# Editing an antibody against a carboxymuconolactone decarboxylase-like domain-containing protein

The target was a carboxymuconolactone decarboxylase-like domain-containing protein.

Target sequence: MSDIVKEFNDYRAKMNDKILADNNKIVKRIFNLDTNAFQAGALDKKTKELLGLVASTVLRCDDCVKYHLEASYNEGITKEEISEALGIATLVGGTIVIPHLRRAHEYWDAIEHHNSQG

Starting antibody Fv, numbered sequentially along each chain: VH: EVQLVQSGAEVKEPGSSVKVSCKASGGSFSKYAFSWVRQAPGQGLEWMGVIIVTYGVTNYAQKFQGRVTITADESTTTVYMELSSLRSDDTALYYCARLYETDDDDDPGSKFFDPWGQGTLVTVSS VL: AIRMTQSPSSLSASVGDRVTITCRASQSILFFVNWYQQKPGKAPKVLIYGADNLHSGVPSRFSGSGSGTDFTLTISRLQPEDFATYYCQQTKDYPYSFGGGTKVEIK

Predicted starting complex, target first:
């Protein structure tokens, strides 16, 4: 049986290495800003990951949503908190968000399964 | 130019605590982050934790969680590291370092330690 | 925590030699790697940040390369003042772990 969380993480790591090997300075600077933006500051890391999740869901970026779901899980964010955040994103983005909402819930269940088995 | 000056060497008994100070001069202390890094005799560098002074946010390496406390005093521009329940393998040279973040003139957002303090030797007698 | 495996642990080389030191991360750290030089009795100082950026005032014989998990520090023409221990460090995630160090001895 496939582990879709492992598959996504392996793909993301491999392809990030490939795009960074191009030595494109614009791309490297975006990765620097991204890493720095999501470190705790005036807002804690939990809050920042939920902001990233909501923004990504409104933008309908499924890979971004997968990333922020797992980052949220690792920060101890609960299913109830995730559902509320996704609800806000669905309100803001309208019905076009619903297909992405279905995929987000599927991936959250996969994260919980992945971490219950190690 | 930022400079970091640490408190003097200490000899401690097992089970006691030590508090090392790191006085920063120059720059905008409240906008910086500081880390503590130790080096046991003949050994490599070991990251202990960080404080982000602006927000008072800390993060500690798991090995030291529950024994280490890093604080900052903005009025004296001093960072402190307190390590409790000392044992002989805590004998080390303890460094403070500013976690520098590059600005727009360089590759913005890169982070590294610059400058470092001179180090404080803490000896825990066996 | 991300583990940084550095090799070799020590090496001997002659003045003028090309020296290569490697560092491997236990997971991808993109390009978030720094290299430090430490001379006996002194605090470390940064040479390279972000895998390949030369810090101000560092001689151009030092260079860094790599991405993902495998990183290299190169000294193209070893000088007597380069006798030191070198450390890699990742800054992708806390704890900002260091490699075990490489002691460079000049024959």
């Amino acid at each position: 049986m496939s582990d879709i969380v492992k598959e996504f993480n392996d793909y993301r790591a491999k392809m990030n290495d490939k795009i960074l090997a191009d030595n494109n300075k614009i791309v490297k600077r975006i990765f620097n800003l991204d890493t720095n933006a999501f470190q705790a500051g005036a807002l804690d890391k939990k809050t920042k990951e939920l902001l990233g999740l909501v923004a990504s869901t409104v933008l309908r970026c499924d890979d971004c949503v997968k990333y922020h779901l797992e980052a949220s899980y690792n920060e101890g964010i609960t299913k109830e908190e995730i559902s509320e955040a996704l609800g806000i994103a669905t309100l803001v983005g309208g019905t076009i968000v619903i297909p992405h909402l279905r995929r987000a819930h599927e991936y959250w269940d996969a994260i919980e399964h992945h971490n219950s088995q190690g | 130019e930022v400079q970091l000056v640490q408190s003097g060497a200490e000899v401690k008994e097992p089970g006691s605590s030590v508090k090392v100070s790191c006085k920063a001069s120059g720059g905008s202390f409240s906008k910086y982050a500081f880390s503590w890094v130790r080096q046991a005799p003949g050994q490599g560098l070991e990251w202990m934790g960080v404080i982000i002074v602006t927000y008072g946010v800390t993060n500690y390496a798991q090995k030291f969680q529950g024994r280490v406390t890093i604080t900052a005093d903005e009025s004296t521009t001093t960072v402190y590291m307190e390590l409790s329940s000392l044992r002989s393998d805590d004998t080390a040279l303890y460094y403070c370092a500013r976690l520098y973040e590059t600005d727009d003139d360089d590759d913005p957002g890169s982070k590294f330690f610059d400058p470092w303090g001179q180090g404080t030797l803490v000896t825990v007698s066996s | 925590a991300i583990r940084m495996t550095q090799s070799p642990s020590s090496l001997s080389a002659s003045v003028g030699d090309r020296v290569t030191i490697t560092c491997r991360a236990s997971q991808s750290i993109l390009f978030f790697v720094n290299w430090y030089q430490q001379k006996p009795g002194k605090a470390p100082k940064v040479l390279i940040y972000g895998a390949d950026n030369l810090h101000s005032g560092v001689p151009s014989r030092f260079s860094g390369s790599g991405s993902g998990t495998d990183f290299t520090l190169t000294i193209s023409r070893l000088q007597p003042e380069d006798f030191a221990t070198y450390y890699c460090q990742q800054t992708k995630d806390y704890p900002y772990s260091f490699g075990g160090g490489t002691k460079v001895e000049i024959k």

The structures and binding effects here are all model predictions, and experiments might tell another story.

## Heavy-chain Glu101Pro, Asp106Tyr; light-chain Leu30Val, Tyr94Met

We began with two CDR-H3 acids: heavy-chain Glu101 hydrogen-bonded to target Asn36, and Asp106 grazed target Arg29. Light-chain Leu30 rested against target Asn16, Leu20 and Phe31, while Tyr94 brushed target Gln39.

The calculation strongly disfavored this variant, so the starting design remained the incumbent, our best so far. No reliable pose emerged. Proline may have distorted the loop, or valine may have been too short to replace leucine.

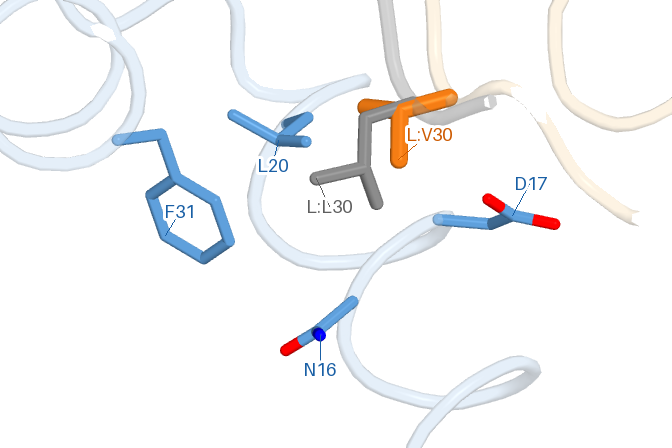
Light-chain Leu30Val, old side chain gray and new orange, beside target Asn16, Asp17, Leu20 and Phe31 in blue. Only one of the repeated predictions is pictured each time, with dashes for its possible hydrogen bonds; a bond that most other predictions lack is treated as absent in the text.

## Heavy-chain Tyr55Asn, Ser110Tyr, Lys111Arg; light-chain Tyr94Leu

Heavy-chain Tyr55 lay over the target loop at Gly41 and Ala42. Ser110 hydrogen-bonded to target Asn32, and Lys111 to target Asn36 and Gln39. Light-chain Tyr94 again offered its faint touch on Gln39.

Binding was predicted to diminish sharply, and the incumbent stayed. The model could not place the antibody with confidence. Perhaps the small serine's site could not hold a tyrosine, or the target loop missed its aromatic cover.

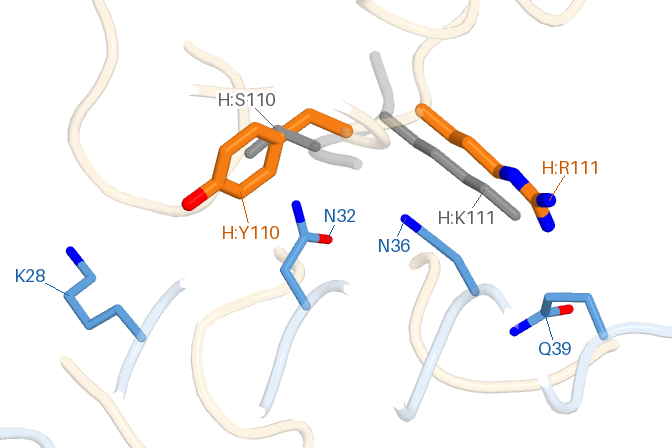
Heavy-chain Lys111Arg and Ser110Tyr with target Lys28, Asn32, Asn36 and Gln39.

## Heavy-chain Ile52Thr, Val57Phe; light-chain Phe31Glu, Asp52Trp

In CDR-H2, heavy-chain Ile52 skimmed target Ala40, and Val57 skimmed Ala40 and Gly41. Light-chain Phe31 packed against target Leu20, Lys28, Phe31 and Asn32, while Asp52 formed a salt bridge with that same lysine.

The modelled interface deteriorated badly, and none of these edits was kept. The pose was too uncertain to read, although losing the salt bridge and bringing a charge near hydrophobic residues were both plausible costs.

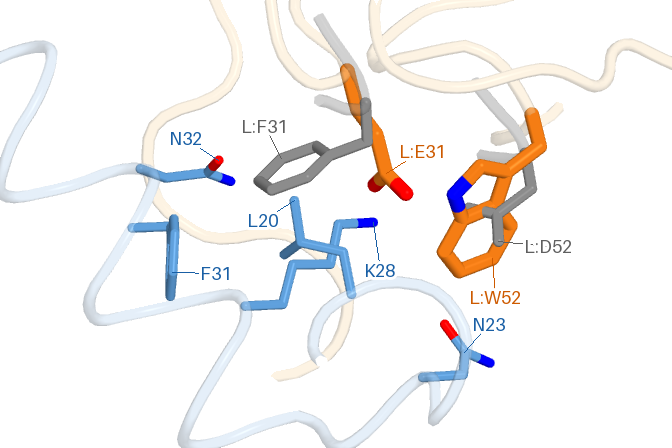
Light-chain Phe31Glu and Asp52Trp with target Leu20, Asn23, Lys28, Phe31 and Asn32.

## Heavy-chain Lys111Leu; light-chain Ser28Tyr, Phe32His, Tyr94Phe

Here heavy-chain Lys111 gave up the amine that bonded to target Asn36 and Gln39. In CDR-L1, light-chain Ser28 hydrogen-bonded to target Asp17, and Phe32 leaned on target Asn32 and Thr35. Tyr94, in CDR-L3, just reached Gln39.

This variant was strongly favored by the calculation and became the incumbent, carrying all four edits forward.

Light-chain Tyr28 lay along the target helix at Ala13, Asn16 and Asp17, hydrogen-bonding to the aspartate's side chain and backbone. His32 preserved the old packing and added a hydrogen bond to target Thr35. Phe94 settled against target Gln39, and the unedited Asp93 gained a hydrogen bond to Gln39 and a salt bridge to target Lys45.

Heavy-chain Leu111 only grazed target Asn36, and hydrogen bonds from heavy-chain Glu101 and light-chain Tyr96 disappeared. Rings that could both pack and hydrogen-bond probably helped outweigh those losses, though no edit could be credited alone.

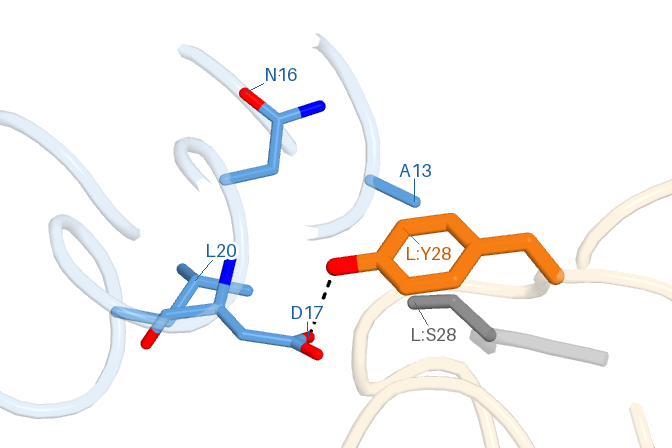
Light-chain Ser28Tyr with target Ala13, Asn16, Asp17 and Leu20.

## Heavy-chain Pro108Asp, Leu111Tyr; light-chain His32Phe, Phe94Leu

Heavy-chain Pro108 sat against target Arg29, its backbone bonded to target Asn32, while Leu111 brushed target Asn36. Light-chain His32 engaged target Asn32 and Thr35, and Phe94 covered target Gln39.

Predicted binding fell steeply, leaving the incumbent in place. No dependable structure was available to explain why. Phenylalanine could not supply histidine's hydrogen bond, but that was just one possible contributor.

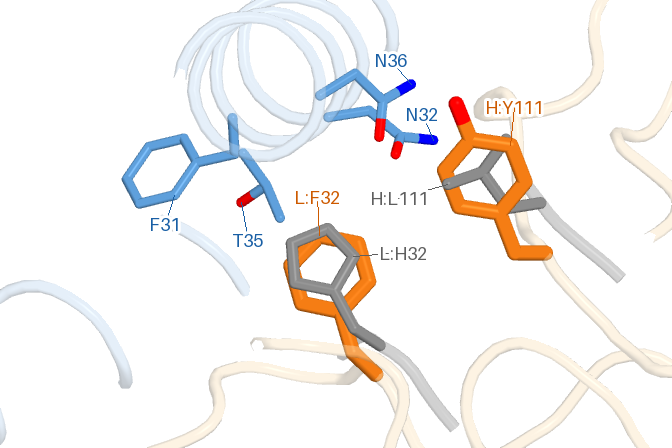
Light-chain His32Phe and heavy-chain Leu111Tyr with target Phe31, Asn32, Thr35 and Asn36.

## Heavy-chain Tyr55Asn, Val57Thr; light-chain Tyr28Ser, Asn53Lys

Heavy-chain Tyr55 covered target Gly41 and Ala42, with Val57 also on Gly41. Light-chain Tyr28 spanned target Ala13, Asn16 and Asp17, and Asn53 lay at the edge of target Lys28.

The calculation heavily disfavored the combination, and it was dropped. Heavy-chain Thr57 kept its contact, but Asn55 only brushed Ala42. Light-chain Ser28 had no lasting contact, and Lys53 brought positive charge close to target Lys28. Two lost rings and a charge repulsion likely outweighed a reshuffling of hydrogen bonds at target Gln39.

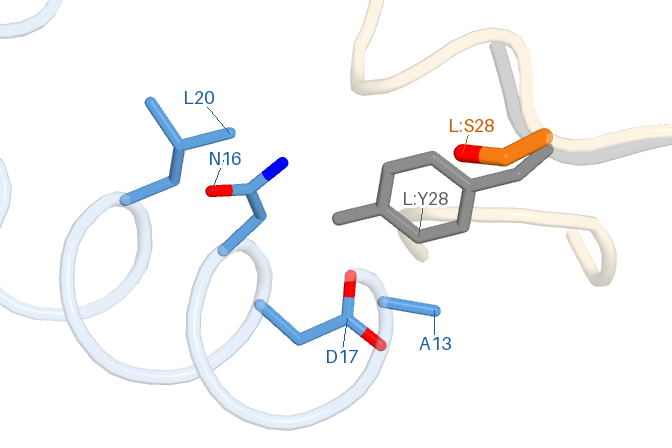
Light-chain Tyr28Ser with target Ala13, Asn16, Asp17 and Leu20.

## Heavy-chain Asp106Asn, Pro108Gly; light-chain Tyr28Ser, Phe94Tyr

Heavy-chain Asp106 skimmed target Lys25 and Arg29, and Pro108 contacted Arg29 and Asn32. The light-chain edits restored starting residues where Tyr28 lay along the target helix and Phe94 met target Gln39.

The modelled interface deteriorated, so we kept the incumbent. Heavy-chain Asn106 still grazed Arg29, while Gly108 held the backbone bond to Asn32 but lost the packing. Light-chain Tyr94 packed on Gln39 as phenylalanine had, and Ser28 again failed to engage. Lost packing at positions 28 and 108 seemed the likeliest cause.

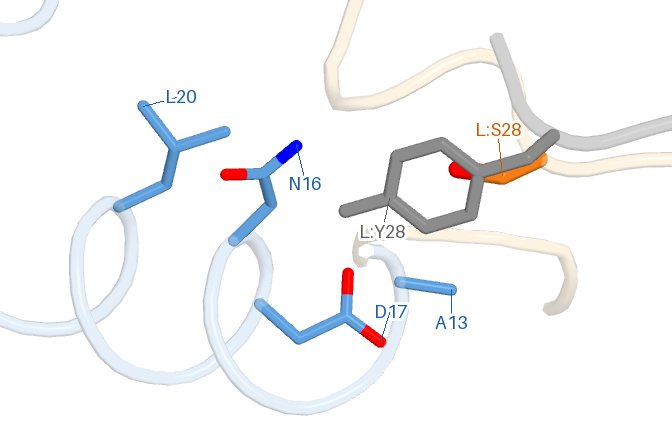
The light-chain Tyr28Ser reversion beside target Ala13, Asn16, Asp17 and Leu20.

## Heavy-chain Ile52Ser, Asp106Gln, Gly109Asn; light-chain Tyr28Lys

Heavy-chain Ile52 lightly touched target Ala40 and Gly41, as Asp106 did target Lys25 and Arg29. The backbone of Gly109 hydrogen-bonded to target Asn36. Light-chain Tyr28 both packed and hydrogen-bonded at target Asp17.

These edits were predicted to diminish binding greatly and were not retained. Heavy-chain Ser52 lost contact, Gln106 remained marginal, and Asn109 kept the backbone bond while reaching target Leu33. Light-chain Lys28 formed a salt bridge with Asp17, but the ring's packing vanished, and Leu30, Asp93 and Phe94 also lost contacts. An exposed ion pair was probably a poor substitute for that broad coverage.

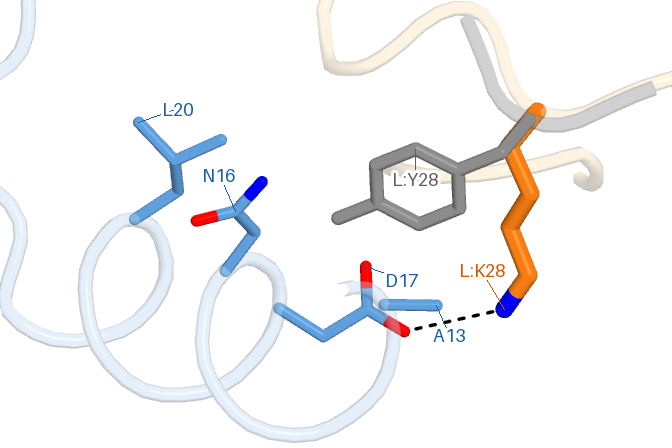
Light-chain Tyr28Lys with target Ala13, Asn16, Asp17 and Leu20.

## Heavy-chain Val57Thr, Gly109Thr; light-chain Asp52Leu, Asp93Trp

Heavy-chain Val57 rested on target Gly41, and Gly109 bonded to target Asn36. Light-chain Asp52 paired with target Lys28, while Asp93 engaged target Lys45 and Gln39.

This variant was strongly disfavored by the calculation, and the incumbent stood. Its placement on the target was unresolved. Replacing both aspartates with hydrophobic residues would leave the two lysines without their partners, which may explain the result.

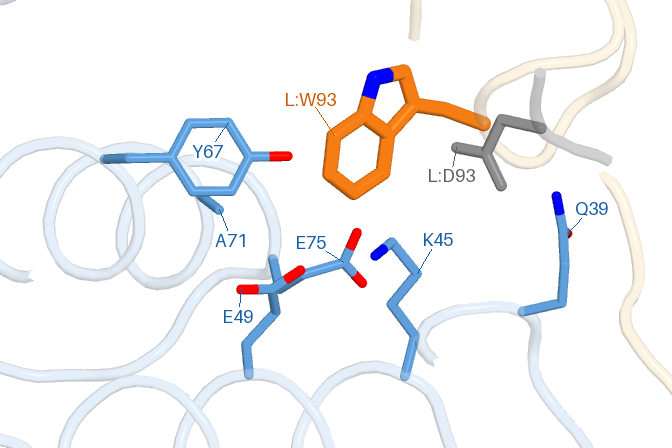
Light-chain Asp93Trp with target Gln39, Lys45, Glu49, Tyr67, Ala71 and Glu75.

## Heavy-chain Tyr55Trp; light-chain Phe31Trp, Asp93Asn, Phe94Asn

Two rings grew larger: heavy-chain Tyr55, over target Gly41 and Ala42, and light-chain Phe31, among target Leu20, Lys28, Phe31 and Asn32. Asparagines replaced light-chain Asp93 and Phe94, which both met target Gln39, with Asp93 also bridging to Lys45.

The modelled interface deteriorated severely, and the edits were discarded. Without a trustworthy pose, we could only suspect crowding at position 31 or the loss of charge and packing in CDR-L3.

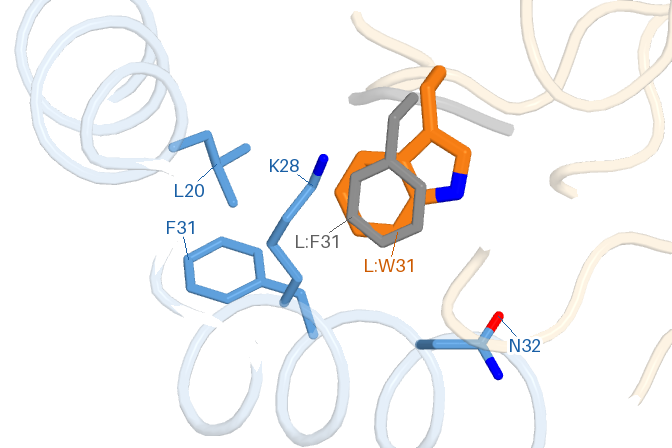
Light-chain Phe31Trp with target Leu20, Lys28, Phe31 and Asn32.

## Heavy-chain Val53Leu, Thr54Ile, Ser110Asn; light-chain Phe31Gln

Heavy-chain Val53 and Thr54 had no persistent target contact, whereas Ser110 hydrogen-bonded to target Asn32. Light-chain Phe31 still packed against target Leu20, Lys28, Phe31 and Asn32.

Together the edits were predicted to boost binding, and all four entered the new incumbent. Heavy-chain Leu53 and Ile54 stayed clear of the target, Asn110 merely grazed Asn32, and light-chain Gln31 packed only against Leu20. These contacts did not explain the gain. Glutamine may have suited the partly polar surroundings, or the CDR-H2 edits may have acted through loop shape.

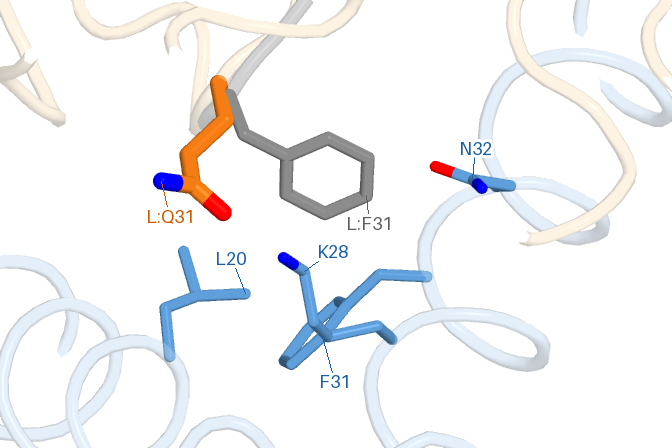
Light-chain Phe31Gln with target Leu20, Lys28, Phe31 and Asn32.

## Heavy-chain Tyr55Trp, Gly109Asn; light-chain Tyr28Leu, Lys92Asn

Heavy-chain Tyr55 still covered target Gly41 and Ala42, and Gly109 bonded to target Asn36. Light-chain Tyr28 lay across target Ala13, Asn16 and Asp17, while Lys92 skimmed target Thr35, Gln39 and Tyr67.

The calculation disfavored this set by a wide margin, so the incumbent was unchanged. Heavy-chain Trp55 kept the loop contacts, and Asn109 added packing on target Asn32 and Leu33. Light-chain Asn92 and Tyr96 bonded to Gln39, but Asp93 and Phe94 let go of it. Leu28 retained only Ala13, suggesting that hydrophobicity alone could not replace tyrosine's reach and hydrogen bonding.

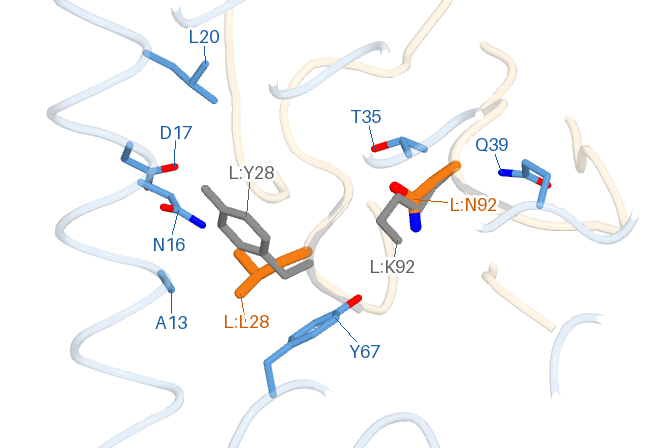
Light-chain Tyr28Leu and Lys92Asn with target Ala13, Asn16, Asp17, Leu20, Thr35, Gln39 and Tyr67.

## Heavy-chain Tyr55Asn, Pro108Asp, Leu111Arg; light-chain Asp93Thr

Heavy-chain Tyr55 sat on the target loop, Pro108 contacted target Arg29 and Asn32, and Leu111 now packed against target Asn36. Light-chain Asp93 held target Gln39 and Lys45.

Predicted binding diminished, and we stayed with the incumbent. Heavy-chain Asp108 added a salt bridge to Arg29, Arg111 added a hydrogen bond to Asn36, and the light-chain backbone gained bonds to Gln39. However, heavy-chain Asn55 only brushed Ala42, and light-chain Thr93 scarcely reached Gln39 or Lys45. The new polar contacts apparently could not repay those losses.

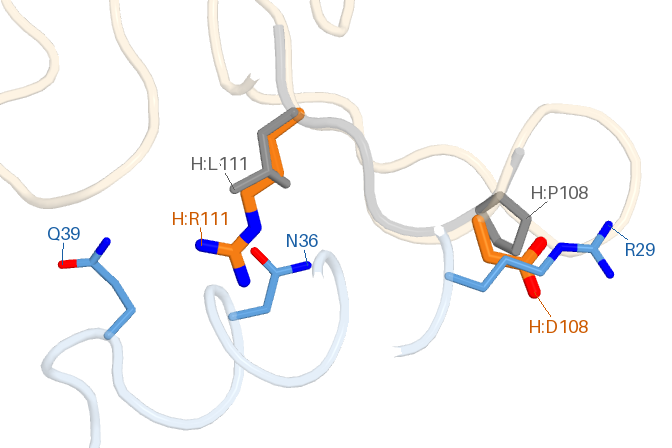
Heavy-chain Pro108Asp and Leu111Arg with target Arg29, Asn36 and Gln39.

## Heavy-chain Pro108Phe

This edit stood alone. Heavy-chain Pro108 packed against target Arg29 and hydrogen-bonded through its backbone to target Asn32.

The modelled interface improved, and the variant became the incumbent. Phe108 kept both interactions and extended onto target Leu33, while the backbone of heavy-chain Asp105 gained a hydrogen bond to Arg29. Here the gain belonged to one edit, probably because the ring covered a hydrophobic patch beyond proline's reach.

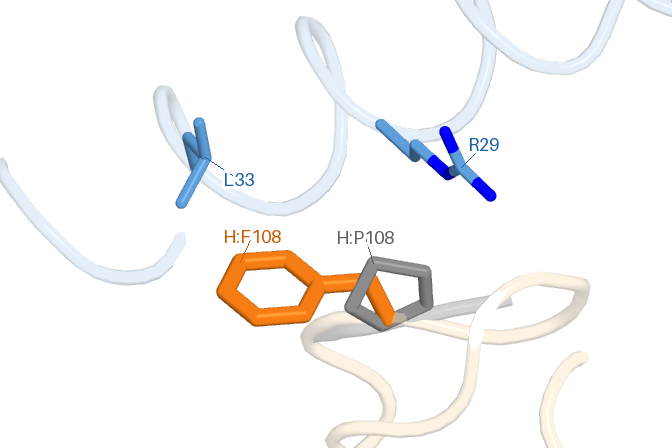
Heavy-chain Pro108Phe with target Arg29 and Leu33.

## What this target wants

That variant was the best overall, with a confidently modelled interface and far better predicted binding than the start. It carried heavy-chain Val53Leu, Thr54Ile, Pro108Phe, Ser110Asn and Lys111Leu, with light-chain Ser28Tyr, Phe31Gln, Phe32His and Tyr94Phe.

Final sequence: VH: EVQLVQSGAEVKEPGSSVKVSCKASGGSFSKYAFSWVRQAPGQGLEWMGVIILIYGVTNYAQKFQGRVTITADESTTTVYMELSSLRSDDTALYYCARLYETDDDDDFGNLFFDPWGQGTLVTVSS VL: AIRMTQSPSSLSASVGDRVTITCRASQYILQHVNWYQQKPGKAPKVLIYGADNLHSGVPSRFSGSGSGTDFTLTISRLQPEDFATYYCQQTKDFPYSFGGGTKVEIK

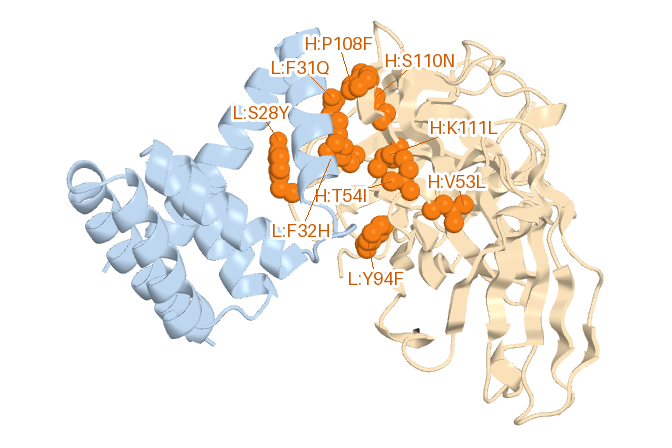
The whole final complex, target pale blue and binder pale orange, with side chains that differ from the start as orange spheres.

The predictions favored light-chain side chains that combined packing with hydrogen bonding along the target helices: Tyr28 at target Ala13, Asn16 and Asp17, and His32 at target Asn32 and Thr35. Between them, Leu30 covered target Leu20 and Phe31, and Gln31 touched Leu20 and, in the final model, hydrogen-bonded to target Lys28. The favored designs also kept light-chain Asp52 and Asp93 opposite target Lys28 and Lys45, with Phe94 on target Gln39.

On the heavy chain, the predictions favored an aromatic at 108 over target Arg29 and Leu33, the only preference tested in isolation. The best design also had Gly109 and Leu111 at target Asn36, and Tyr55 and Val57 on the target loop around Gly41.

The choices to avoid were inferred from combined edits. The calculation disfavored variants that replaced light-chain Tyr28, removed either lysine-pairing aspartate, shrank heavy-chain Tyr55, added a side chain at heavy-chain Gly109, or placed positive charge beside target Lys28.